A glutamate on one helix of the target, ATP synthase subunit delta from Myxococcota, faced two arginines and another glutamate from the starting 70-residue minibinder. All structures and effects described here were computed, and none came from experiment.

Target sequence: MSQAPVADRYARAIFELGVETNQLAAITEQVRRFAQVYASSAELRAVLENPVVELEKREAILADVAARLSLSGHGLNLIRLLSSRKKLRVVPDIARRLDRFSDEKAGVVRATVTSARPMPDSFYQKLVAELESATARKIVLERKEDPSLIAGFVTRIGDNTIDGSVKGRLTEIERQLVG

Starting binder: SGERLRARKAEVERLRGYFTPEQARIMDNVAERLERAQREYGDDSQPARQALLQFFVAAEEFLAEARRNQ

Structure prediction before any mutation:
Amino acid sequence: MSQAPVADRYARAIFELGVETNQLAAITEQVRRFAQVYASSAELRAVLENPVVELEKREAILADVAARLSLSGHGLNLIRLLSSRKKLRVVPDIARRLDRFSDEKAGVVRATVTSARPMPDSFYQKLVAELESATARKIVLERKEDPSLIAGFVTRIGDNTIDGSVKGRLTEIERQLVG
Amino acid sequence: SGERLRARKAEVERLRGYFTPEQARIMDNVAERLERAQREYGDDSQPARQALLQFFVAAEEFLAEARRNQ
């Protein structure tokens, strides 16, 4: 069975469990924290994915990582279950899917605006208002700076293709800043 | 709370006819373990949390297959 269906099943299961227990936000954050460390640490992956490593030693390493990342409850239980089933490789995909499910439940679309220099708060407030009007969804805006940009700004909205009306709104806001 | 668990239990019963005998046995086992753990240790205990996770994982796996065969 391919890794995509496996990741989807675990992500849906933990999502449903999180909603059931009213702990979805905490679980989502914990899974994200572990996924980030797992994806960025080749040393951790080499140890946790090594079939020669005894179960007791693997569990001890997971306990140490869990303590450092403040994992507990259902989030920790998920990580331990994935380890016991030799499925830790799919944790980054689980985290991405869980984030998507959680955002959909909250009615939230995440957007990132990257600019050469910080803009006034009023710019960001207007951008959020325009995006919310265009999408009919709540926008959570992340602000980034990239001094290598010559001028203006670049906005990314989730993983979806931006439709023409949203792009036109962004272009008008950029024009207002220049003019 | 309990809405998602009840809904999932109802769907398992509705689609039970599409489970293999092994899948049906596993679903019965995880459901029984969950009910026992909740009764004996409470809903927020570690045994109940583990059993709840196992229940949702098994349900997602077997219902996905059952829906494809429906």

That glutamate was the target's E16. The binder's N-terminus and first helix approached it and the neighbouring E20, while its third helix covered a hydrophobic patch around target L17, L78 and L81. Each mutant was compared with the baseline, meaning the best design up to that point. All substitutions were in the binder.

## Mutant 1: L5P

Binder L5, in the first helix, made a backbone hydrogen bond to target E20. With proline there, the binder was predicted to bind more weakly than the baseline.

P5 had no lasting contact. Binder R4 lost its salt bridge to target E16, its contact with V19 and its backbone bond to E20, though binder R8 gained a salt bridge to E20. Proline has no backbone NH to donate and probably distorted the start of the helix.

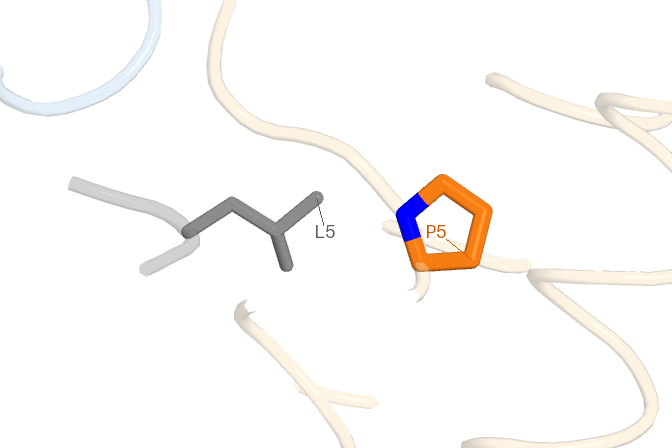
L5P, with the old binder overlaid on the new pose and the old side chain gray and the new one orange; target residues, blue in the close-ups, are too distant to appear here. The close-ups each come from a single predicted structure, whose polar contacts are dashed; the discussion ignores those that don't recur across predictions.

## Mutant 2: L5N

The same leucine, with its backbone bond to target E20, became asparagine. The modelled hold on the target was far looser.

N5 only grazed E20, binder G2 lost its backbone bond to that residue, and binder R4 let go of target E16 as a salt-bridge partner and of V19. Asparagine, like proline, favors helices less than leucine does, so both may have unsettled this segment.

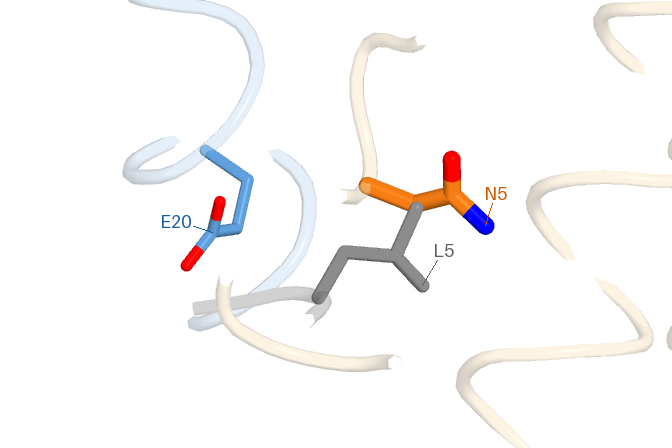
L5N beside target E20.

## Mutant 3: R8A/R49K

Binder R8 formed a salt bridge with target E16, and R49, in the third helix, rested against target G73 and H74. Set against the baseline, this mutant's predicted binding was far inferior.

No reliable bound arrangement emerged. Losing the salt bridge was a plausible cause, but the substitutions were not separated.

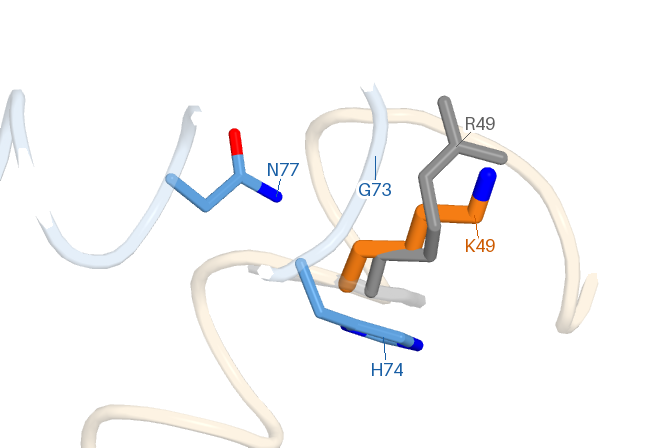
R49K with target G73, H74 and N77.

## Mutant 4: R4Q/L53H

Binder R4 lay along target E16, V19 and E20 and paired with the charge of E16. Binder L53 nestled among target L17, N77, L78 and L81. The computed verdict was strongly destabilizing for binding.

The mutant could not be placed with confidence. It removed a favorable charge and put a polar ring among leucines, and either could have been responsible.

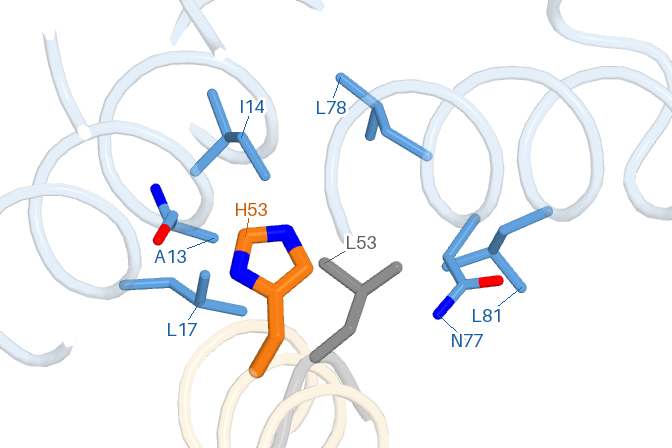
L53H overlaid on the earlier design's pose, with target A13, I14, L17, N77, L78 and L81.

## Mutant 5: L53I/F56R

Binder L53 occupied the leucine patch, and F56 spread over target A13, E16, L17 and E20. With both replaced, binding was expected to decrease sharply.

The complex was too uncertain to read contacts from. Isoleucine branches closer to the backbone than leucine, and arginine gives up a flat hydrophobic face, so both may have spoiled the packing.

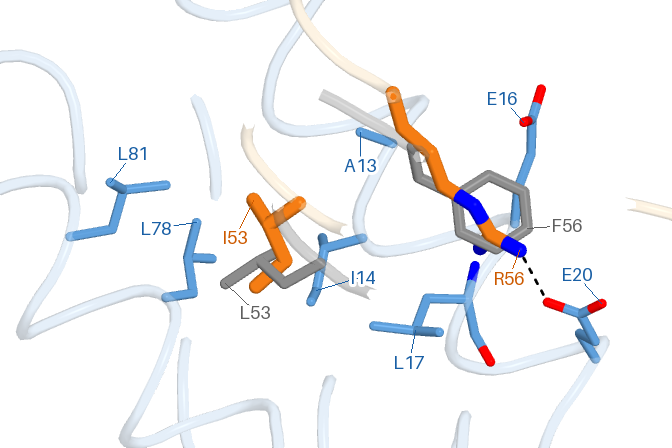
L53I/F56R with target A13, I14, E16, L17, E20, L78 and L81.

## Mutant 6: R4M

Methionine replaced the arginine that touched target V19 and E20 and salt-bridged E16. This binder was predicted to bind much more weakly than the baseline.

It had no dependable docking position. Methionine is long and flexible but neutral, suggesting that this acidic stretch of the target needed the positive charge.

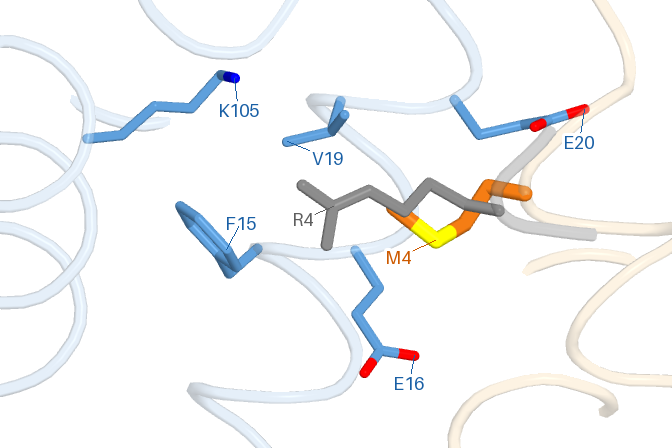
R4M with target F15, E16, V19, E20 and K105.

## Mutant 7: L53Y

Tyrosine took the place of the leucine that met target L17, N77, L78 and L81. The computed grip was much looser.

Where the binder sat was left unresolved. A large, hydroxyl-tipped ring probably did not fit a space that suited leucine.

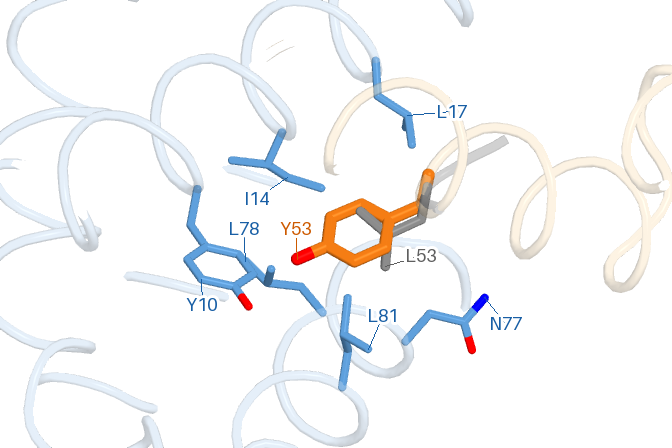
L53Y overlaid on the earlier design's pose, with target Y10, I14, L17, N77, L78 and L81.

## Mutant 8: E60Q

Binder E60, in the third helix, leaned on target R12 and A13, close to the like charge of target E16. The glutamine version's predicted binding was superior, and it became the baseline.

Q60 kept the R12 and A13 contacts and hydrogen-bonded to E16. An amide of nearly the same shape apparently turned a repulsion into an attraction.

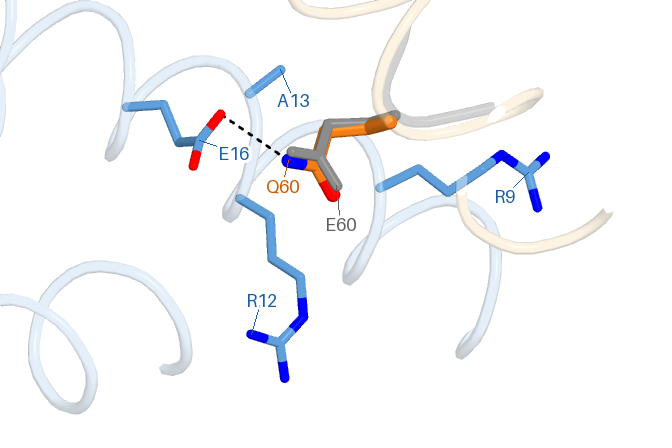
E60Q with target R9, R12, A13 and E16.

## Mutant 9: R8L

On the E60Q baseline, binder R8 still formed its salt bridge with target E16. Leucine there was computed to destabilize binding greatly.

L8 made no persistent contact. Made alone, this substitution pointed to the value of arginine's reach and charge, which the earlier alanine also lacked.

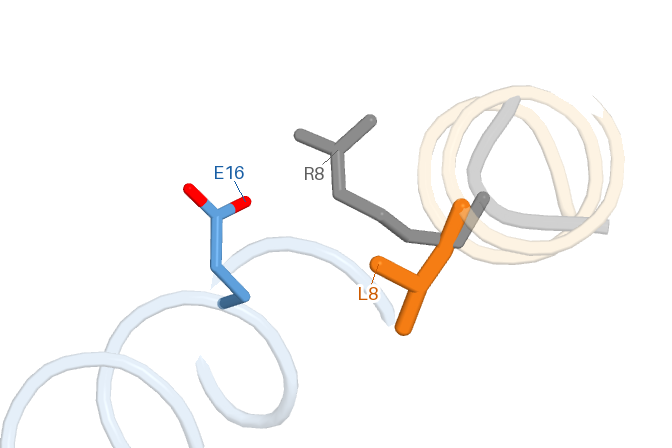
R8L near target E16.

## Mutant 10: R4M/R8H

Both arginines that salt-bridged target E16 were replaced, including R4, which also touched V19 and E20. Binding was expected to fall far below the baseline.

M4 retained the packing against E16, V19 and E20 and the backbone bond to E20, while H8 hydrogen-bonded to E16. The salt bridges were gone, however, and largely neutral contacts seemed a poor replacement.

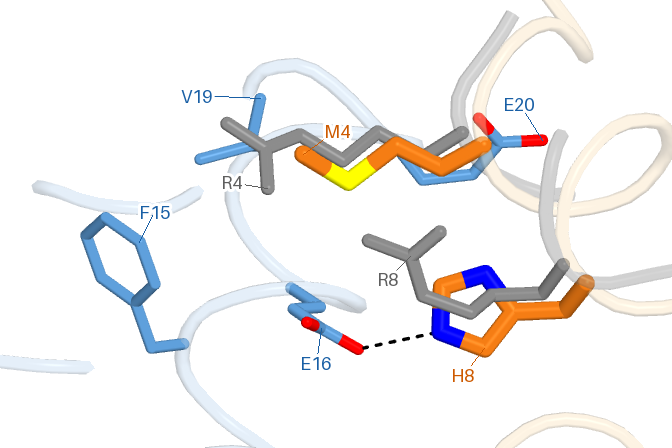
R4M/R8H with target F15, E16, V19 and E20.

## Mutant 11: R49Q/F62V

Binder R49 touched target G73 and H74, whereas F62, also in the third helix, had no regular contact with the target. This binder was predicted to bind more strongly, making E60Q/R49Q/F62V the baseline.

Q49 touched only H74, V62 stayed out of the interface, and binder Q54 gained contact with target L81. The third helix may have settled differently, but the contacts did not clearly explain the gain, and neither substitution could be credited alone.

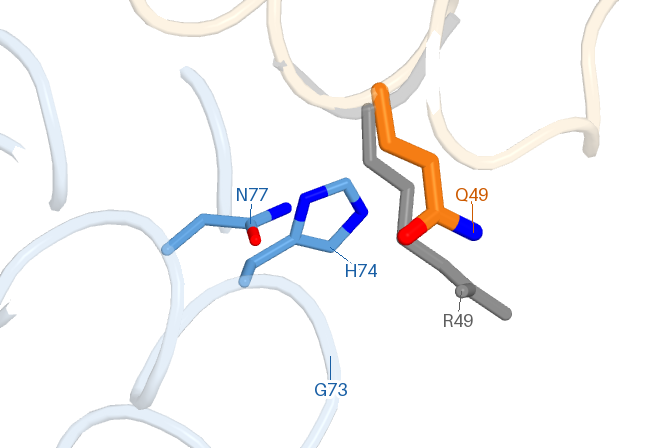
R49Q with target G73, H74 and N77.

## Mutant 12: Q54E/F56Y

Binder Q54 now lay against target L81, and F56 covered target A13, E16, L17 and E20. The predicted hold was looser than the baseline's.

E54 still touched L81, but Y56 no longer reached E20. Binder E3 lost a backbone bond to E20, and binder R4 lost its E16 salt bridge. The added hydroxyl may have disturbed the first helix, or the new charge may have sat badly beside L81.

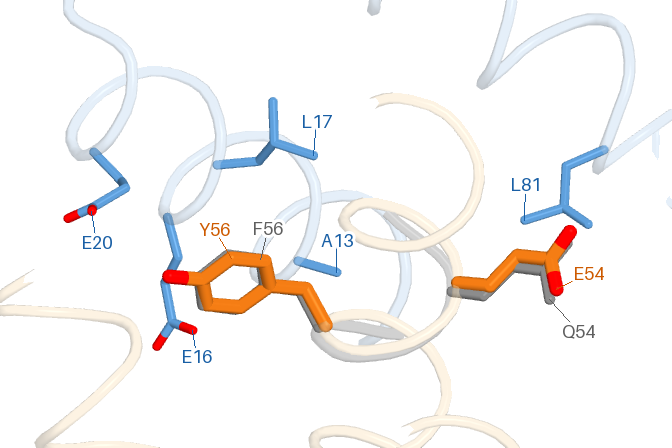
Q54E/F56Y with target A13, E16, L17, E20 and L81.

## Mutant 13: R4L/L5R

Here the arginine and leucine traded places. Binder R4 had engaged target E16, V19 and E20, while L5 by now only brushed E20. Modelled binding proved far inferior to the baseline.

L4 touched only E20. R5 made a backbone bond to E20, but binder G2 and E3 lost theirs, and binder Q54 left target L81. Net charge was unchanged, so the arginine's position apparently mattered: from position 5 it made no salt bridge to E16.

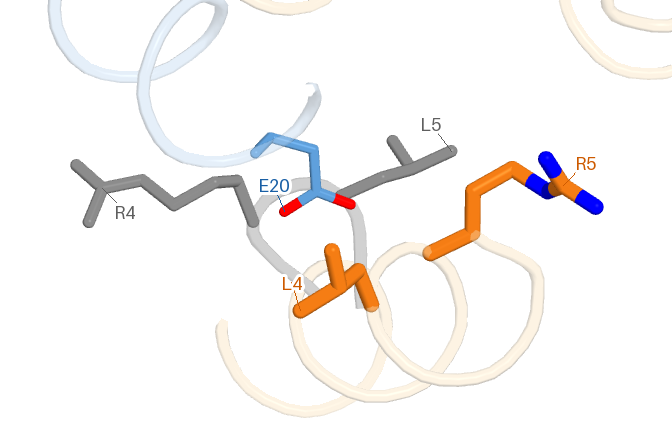
R4L/L5R near target E20, with the old binder overlaid on the new pose.

## Mutant 14: L53Y/E61K

Binder L53 sat in the leucine patch, and E61, further along the third helix, touched target R9. The pair of substitutions was predicted to be heavily destabilizing for binding.

No trustworthy complex resulted. Lysine beside R9 could have been repulsive, but L53Y alone had already done similar damage on the starting design.

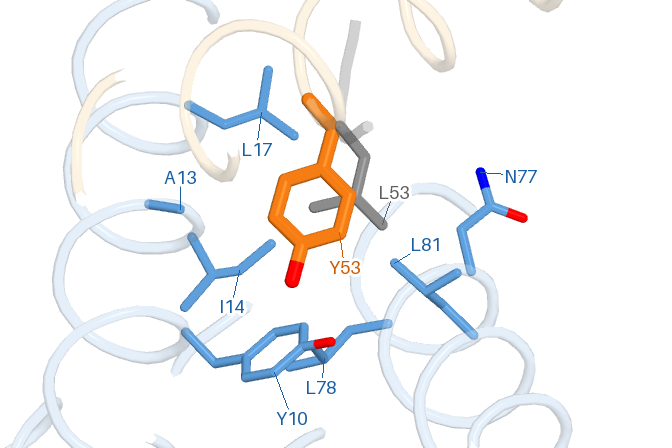
L53Y with target Y10, A13, I14, L17, N77, L78 and L81.

## Mutant 15: L53Y/E61V

Tyrosine again replaced L53 in the patch, this time with valine replacing the glutamate next to target R9. Binding was expected to drop steeply.

The binder's placement was again uncertain. A neutral residue at 61 offered no rescue, leaving the shared tyrosine as the likelier culprit.

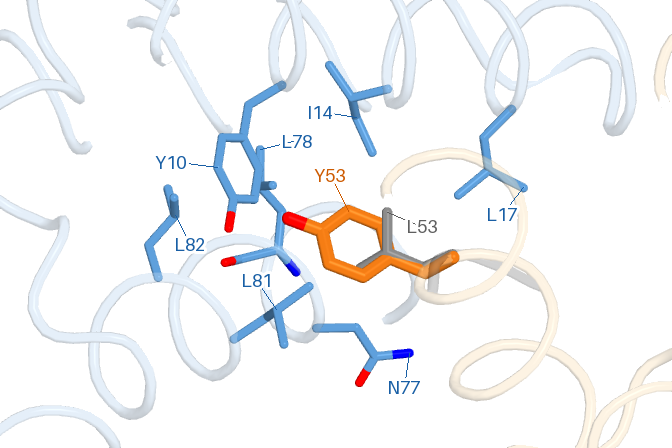
L53Y overlaid on the earlier design's pose, with target Y10, I14, L17, N77, L78, L81 and L82.

## Mutant 16: L52T/Q60W

Binder L52 rested on target L17, while Q60 touched target R9, R12 and A13 and hydrogen-bonded to E16. This binder was predicted to bind more weakly than the baseline.

T52 scarcely reached L17. W60 kept glutamine's contacts, including the hydrogen bond, and added packing against E16. Reduced cover over L17 may have outweighed that, though tryptophan's bulk could also have carried a cost.

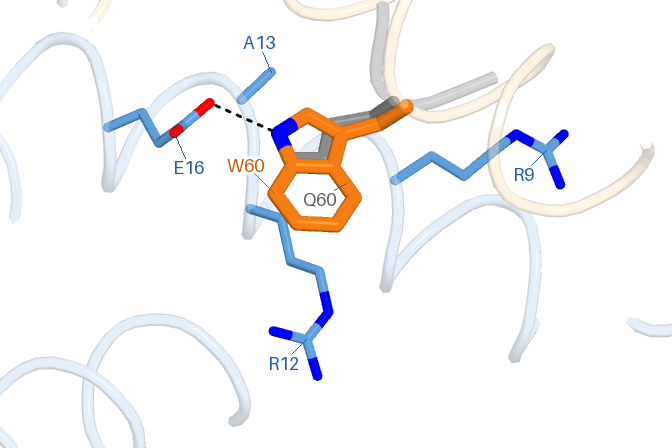
Q60W with target R9, R12, A13 and E16.

## The resulting design and the target's preferences

The best design was mutant 11, carrying R49Q/E60Q/F62V. It was predicted to bind far better than the start, with a confidently modelled interface.

Final sequence: SGERLRARKAEVERLRGYFTPEQARIMDNVAERLERAQREYGDDSQPAQQALLQFFVAAQEVLAEARRNQ

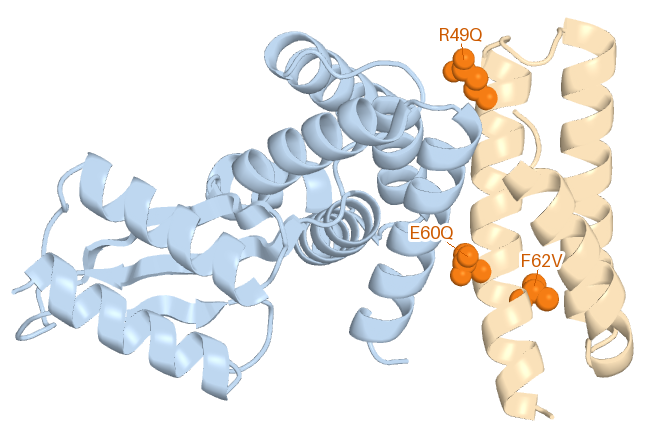
The final complex, with the target pale blue, the binder pale orange and the side chains that differ from the start as orange spheres.

The predictions favored meeting target E16 with arginines at binder positions 4 and 8 and a neutral hydrogen-bond donor, glutamine, at 60. They also favored an undisturbed start to the first helix, with leucine at 5 and the backbone of residues 2 to 4 bonding to target E20.

On the third helix, they favored leucine at 53 among target L17, L78 and L81. L52 and F56 completed the cover over L17, although these were only changed alongside other positions. Q49 and V62 were supported only as a pair.

The things to avoid, by these predictions, were an acid next to target E16, loss or displacement of either arginine, proline or asparagine at 5, and a bulky polar ring at 53.